Engineer: The target is a transcription regulator PadR N-terminal domain-containing protein from unclassified Candidatus Bathyarchaeota.

Target sequence: MLLVKWELLEERIVARHVKTFLDIVVLAMLNGKPMYGYKLIAAIHKEFGVLLSPGSLYPLLHSLEDNTLIESRFNGGKIVYAVTLKGKKKFQNVFTAYKTAMRKMENFIKVHGEDSS

Starting minibinder: MEYEEIMRRFRERAAREGFSPEEEEALEAMAESLYDAIEENAGTLDLEDDDQVEALYEEAIEPYIGLEAATREVFRLAEEIFGYFLVEVLEQ

Predicted structure:
């Protein structure tokens, strides 16, 4: 009898989406309010039940900052990340593209994956 | 991931990033303070509560604010290390 890897597929859908689109998720959270890096780990866990590795999150934060989509402030031993004006504009465009892609995926699955019930 | 494995990785990273001996010492001390803070409070704090986690971090690093060796770069690594400690508790 095989162990239950296949049966976990449903439970992993949210985690796969969050991890695949982590840039969108992070930008969305920082668009709401500036946050510390470790707080994003806790917030994503609370919102989605997904526990990110710092090794996945912090390189992304660095990349977003290098591209001036977010900025950081260092004050009193704390580093707070906030989305820039450029980042807000980029987020709007990426979110629109994301919605279109998800609509296309859902339509494809309906046409080809569902019974003709 | 255990404390010693986390710290082994970050010692190697600090060396690659050119930390001075004083910066390395500050990082070690801050990491130990952050670890102790989580260990002492894990059973009594809601580690998903923004205010409680922030207060814990601030208390643990307060002695290092203003030290010459505790640079922005040291605090960047210390925050990342804290993230690993936090993940260990949240997984339980």
């Amino acid at each position: 009898m095989l162990l239950v890897k296949w049966e976990l597929l449903e439970e992993r859908i949210v985690a796969r989406h969050v991890k695949t689109f982590l840039d969108i998720v992070v930008l969305a959270m920082l668009n709401g309010k500036p946050m510390y890096g470790y707080k994003l780990i806790a917030a994503i866990h609370k919102e989605f039940g997904v526990l990110l590795s710092p090794g996945s999150l912090y390189p992304l934060l660095h990349s977003l900052e290098d591209n001036t989509l977010i900025e950081s402030r260092f004050n009193g031993g704390k580093i707070v990340y906030a989305v820039t004006l450029k980042g807000k504009k980029k987020f709007q465009n990426v979110f629109t593209a994301y919605k279109t892609a998800m609509r296309k995926m859902e339509n494809f699955i309906k046409v080809h994956g569902e019974d003709s019930s | 991931m255990e404390y010693e494995e986390i710290m082994r990785r970050f010692r190697e990273r600090a060396a690659r990033e050119g930390f001075s001996p004083e910066e390395e010492e500050a990082l070690e001390a801050m990491a130990e303070s952050l670890y102790d803070a989580i260990e002492e409070n894990a059973g009594t704090l809601d580690l998903e509560d923004d205010d409680q986690v922030e207060a814990l971090y601030e208390e643990a690093i307060e002695p290092y604010i203003g030290l010459e060796a505790a640079t922005r770069e040291v605090f960047r690594l210390a925050e990342e290390i804290f993230g690993y400690f936090l993940v260990e508790v949240l997984e339980q």

Analyst: All structures and binding outcomes here come from computation rather than measurement.

Engineer: What does Y84L do in the binder's fourth helix?

Analyst: It is predicted to impair binding. Tyr84 rests against target Pro54 and hydrogen-bonds to the backbone of target Gly55. Leucine keeps the proline contact but has no hydroxyl for that bond, which may explain the loss.

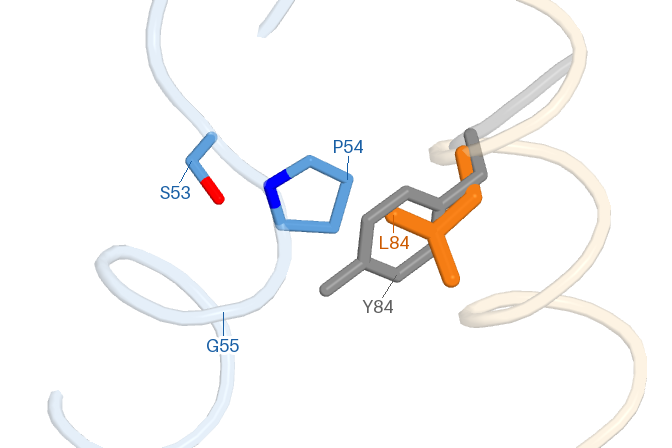
Y84L, with the old side chain in gray, the new in orange, and target Ser53, Pro54 and Gly55 in blue. Here and below, any dashes link polar atoms that lie close in one sampled model; the description keeps to bonds found in a majority of the models.

Engineer: What about R72Q, in the same helix?

Analyst: Predicted binding is essentially unchanged, so the starting design remains the incumbent. Glutamine still lies against target Phe74 but loses the hydrogen bond to target Ser72. Binder Arg76 picks up a bond to that serine, perhaps compensating.

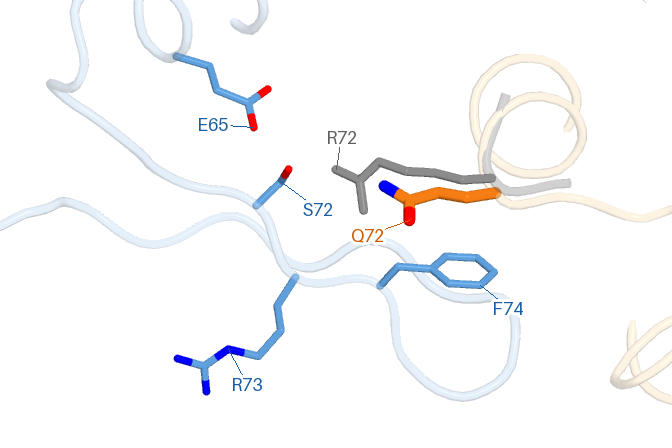
R72Q beside target Glu65, Ser72, Arg73 and Phe74.

Engineer: And E91S, near the binder's C-terminus?

Analyst: This variant is predicted to bind about as well, and is not kept. Glutamate leans on target Leu51, which the shorter serine hardly reaches, so that contact seems to contribute little.

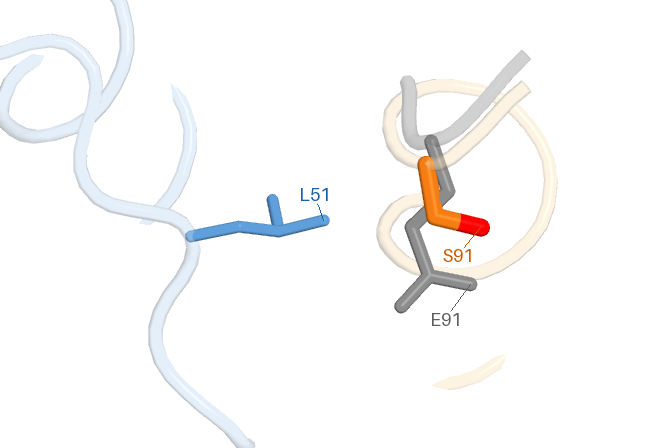
E91S beside target Leu51.

Engineer: How does R76Y fare in helix 4?

Analyst: It leaves predicted binding much the same, and the incumbent stands. Tyrosine gives up the salt bridge to target Glu65 while staying against target Ile79. In this pose, the charge pair appears dispensable.

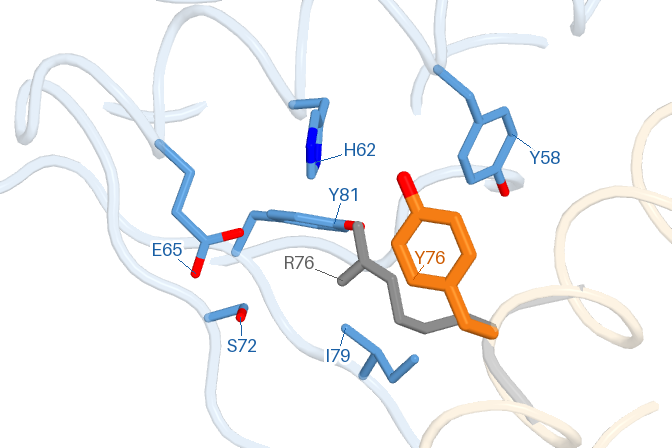
R76Y with target Tyr58, His62, Glu65, Ser72 and Ile79.

Engineer: What happens with I65G, in the loop before helix 4?

Analyst: The replacement is predicted to impair binding. Isoleucine covers target Gly76, whereas glycine makes no lasting contact, and binder Tyr57 loses its hydrogen bond to the backbone of target Gly77. Lost packing and a looser binder loop could both contribute.

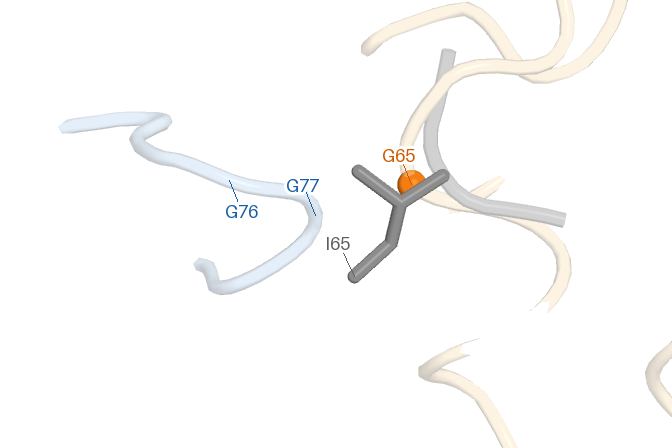
I65G beside target Gly76 and Gly77.

Engineer: And G83Y, in helix 4?

Analyst: It is predicted to impair binding. Glycine only grazes target Tyr38, Ile41 and Pro54. Tyrosine meets target Ile41, Ser53, Pro54 and Tyr58 and adds hydrogen bonds to the target backbone, but binder Asp50 loses contacts with target Lys33 and Lys39. The added bulk may disturb the fit elsewhere.

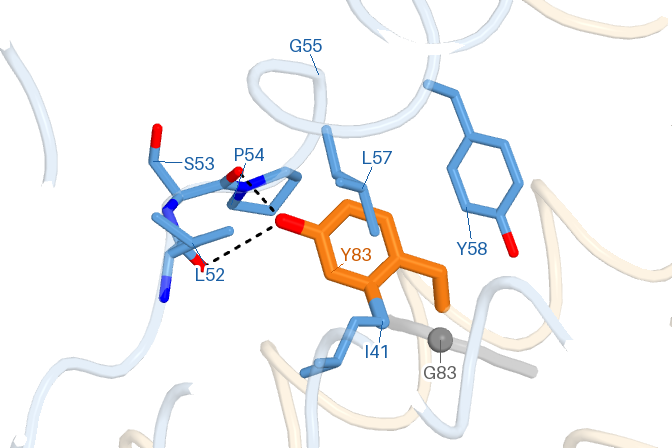
G83Y among target Ile41, Leu52, Ser53, Pro54 and Tyr58.

Engineer: What does V53T do in helix 3?

Analyst: It is predicted to improve binding and becomes the incumbent. Threonine resembles valine in shape and also sits against target Tyr38. Binder Tyr57 and Glu58 gain contacts with target Tyr36, while binder Glu79 moves its hydrogen bond from the backbone of target Ile79 to that of Gly37. These adjustments may help, since the local contact explains little.

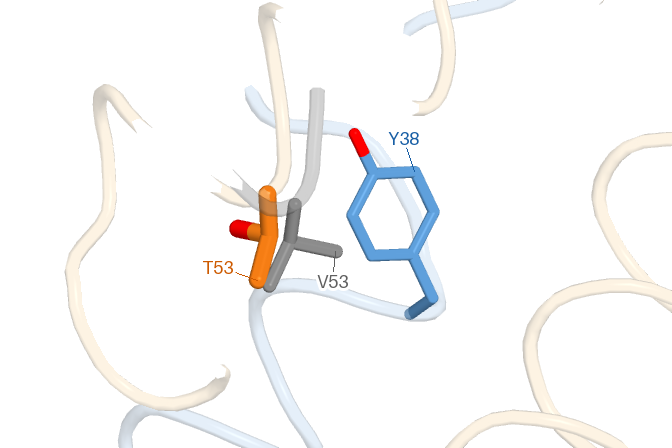
V53T beside target Tyr38.

Engineer: What about adding R72E in helix 4?

Analyst: This is predicted to improve binding, making V53T+R72E the incumbent. Glutamate stays against target Phe74 and drops arginine's hydrogen bonds to target Ser72. The pose shifts, bringing Arg9 and Phe10 of binder helix 1 onto target Pro54. Glutamine also removed the positive charge, without benefit, so the negative charge may matter, although that variant lacked V53T.

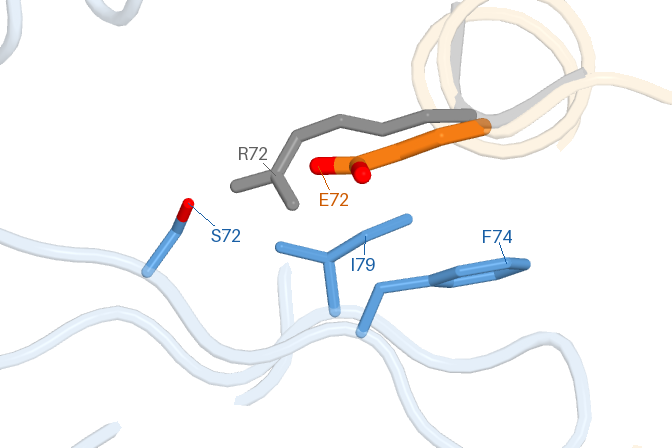
R72E with target Ser72, Phe74 and Ile79, the old binder overlaid on the new pose.

Engineer: How does Y84N fare on that background?

Analyst: It is predicted to impair binding severely. Tyr84 now nestles among target Ile41, Leu51, Leu52 and Pro54, hydrogen-bonding to the Leu52 backbone. Asparagine retains only the proline contact, and the binder shifts. Together with Y84L, this suggests that the largely nonpolar patch favors a big ring with a polar tip.

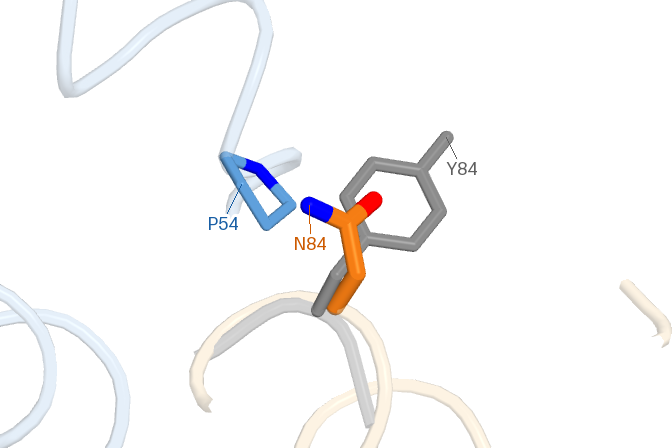
Y84N beside target Pro54, the old binder overlaid on the new pose.

Engineer: And G83I, next door?

Analyst: This variant is predicted to impair binding sharply. Where glycine skims target Tyr38 and Ile41, isoleucine presses on target Tyr38, Pro54 and Tyr58. The pose changes, and binder Arg9 and Phe10 leave target Pro54. As with tyrosine, a bulky side chain probably keeps the helix from seating closely.

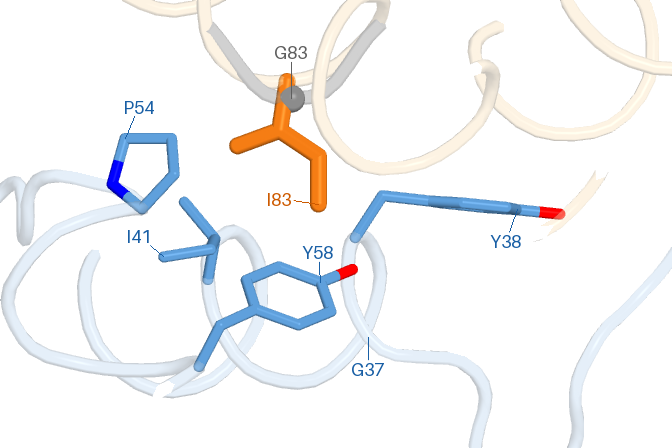
G83I with target Tyr38, Ile41, Pro54 and Tyr58, the old binder overlaid on the new pose.

Engineer: What does D50M do in helix 3?

Analyst: It is predicted to impair binding. Aspartate forms a salt bridge with target Lys39. Methionine touches that lysine and target Ala43, but the pose shifts, and the added nonpolar contact apparently cannot replace the charge pair.

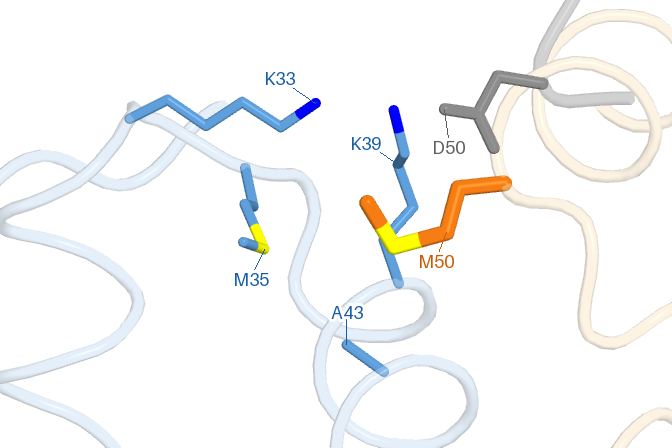
D50M with target Lys33, Met35, Lys39 and Ala43.

Engineer: What about L77T, in helix 4?

Analyst: The replacement is predicted to impair binding greatly. Leucine lies against target Tyr58, while the shorter, more polar threonine finds no stable partner. Binder Arg13 also loses its contacts with target Gly55 and Pro59, so leucine may both cover the ring and help position helix 1.

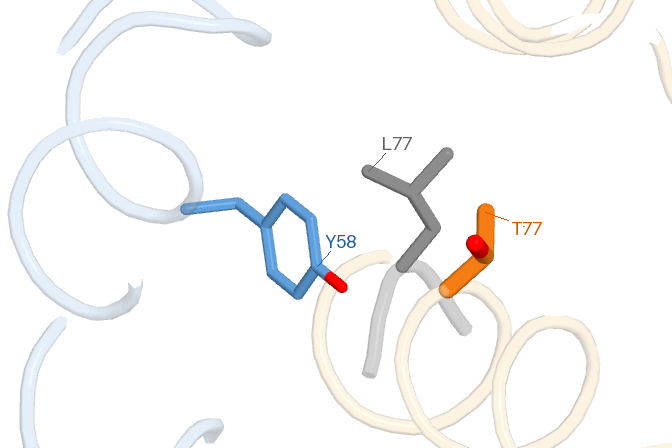
L77T beside target Tyr58.

Engineer: And R76M?

Analyst: It is predicted to impair binding severely. In the incumbent, Arg76 lies along target Tyr58, His62 and Ile79, pairs with target Glu65 and hydrogen-bonds to target Ser72. Methionine keeps only Ile79, and the binder moves. Arginine seems to do more here than in the starting pose, where tyrosine was tolerated.

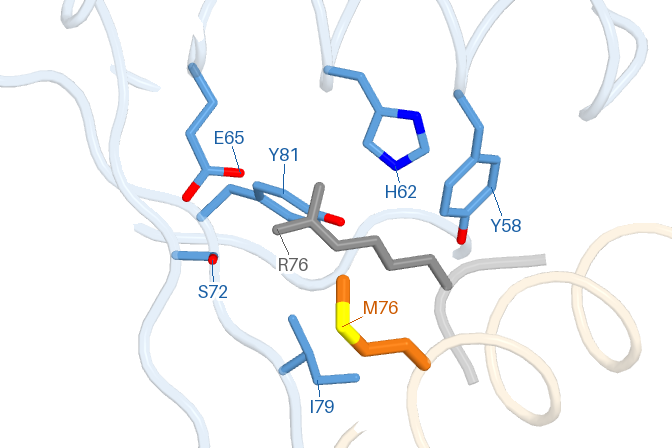
R76M with target Tyr58, His62, Glu65, Ser72 and Ile79.

Engineer: How does E79G fare, one turn along?

Analyst: It is predicted to impair binding by a wide margin. Glutamate fits against target Gly37, Tyr38, Lys78 and Ile79 and hydrogen-bonds to the Ile79 backbone. Glycine merely brushes target Tyr38 and Tyr58, and the pose shifts. The replacement probably removes an anchor and may also weaken the helix.

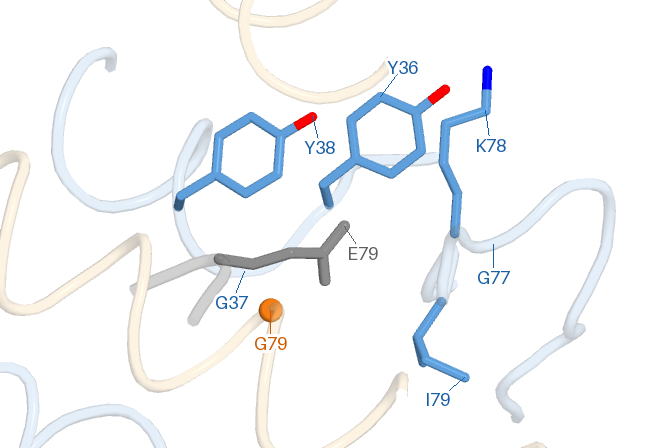
E79G among target Gly37, Tyr38, Lys78 and Ile79.

Engineer: What happens with R76Q?

Analyst: This variant is predicted to impair binding. Of arginine's partners, glutamine retains only target Ile79. It can form hydrogen bonds but is shorter and uncharged, so polarity alone seems insufficient in this pose.

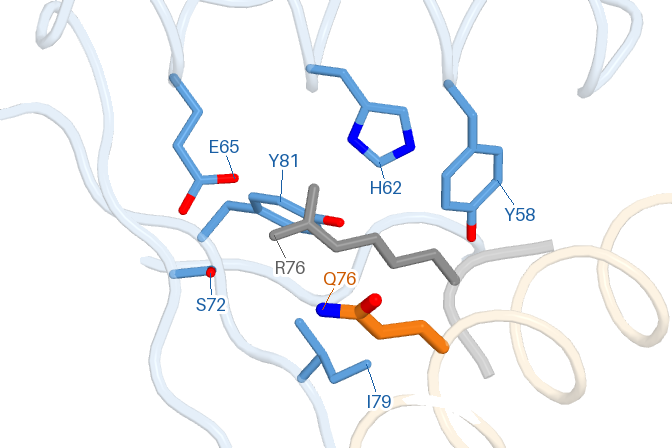
R76Q with target Tyr58, His62, Glu65, Ser72 and Ile79.

Engineer: And R76L?

Analyst: It too is predicted to impair binding. Leucine holds target Ile79 but loses arginine's other contacts, including those to target Glu65 and Ser72, and the pose shifts. The contacts do not explain why methionine costs more than leucine or glutamine.

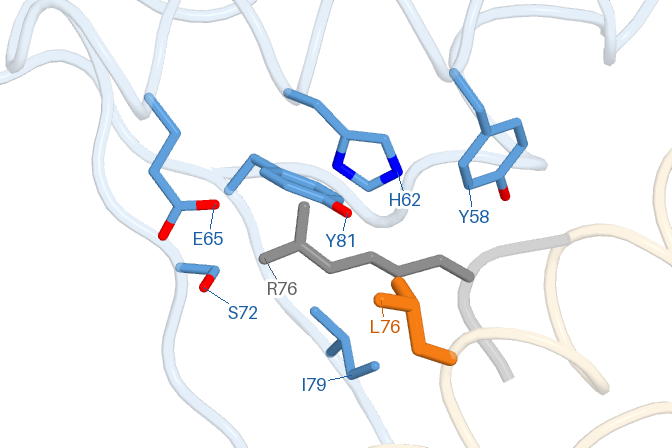
R76L with target Tyr58, His62, Glu65, Ser72 and Ile79.

Engineer: Which design comes out best overall?

Analyst: V53T+R72E, which is predicted to bind far better than the start and has a confidently modelled interface.

Final sequence: MEYEEIMRRFRERAAREGFSPEEEEALEAMAESLYDAIEENAGTLDLEDDDQTEALYEEAIEPYIGLEAATEEVFRLAEEIFGYFLVEVLEQ

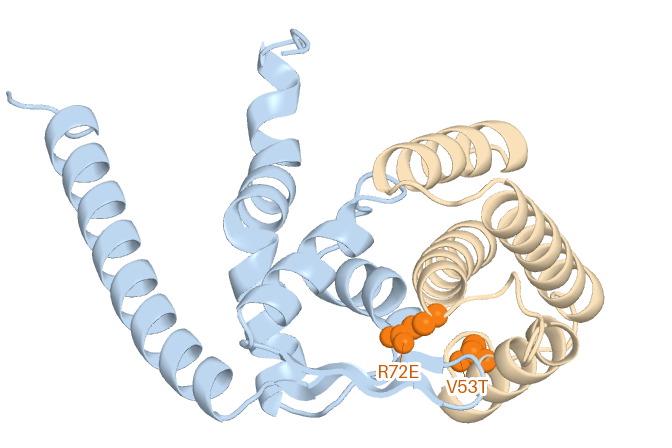
The final complex, with the target pale blue, the binder pale orange and the V53T+R72E side chains as orange spheres.

Engineer: What does this target want from a binder?

Analyst: The predictions favor a closely seated helix 4. On the binder, that means aromatic Tyr84 for the patch around target Leu51 and Pro54, nonpolar Leu77 against target Tyr58, and Glu79 bonding to the target backbone. In the final pose, they also favor long, positive Arg76 reaching target Glu65 and Ser72. Support comes from binder Glu72 and Thr53, acidic Asp50 opposite target Lys39, and Ile65 over target Gly76, while position 91 tolerates serine, at least in the starting design.

They disfavor bulk at binder Gly83, even when it adds contacts, as well as trimming the anchoring side chains or removing the charges at positions 50 and 76 of the final design. Every less favorable variant of that design also loses some helix 1 contact around target Pro54 and Gly55, so that arrangement appears worth preserving.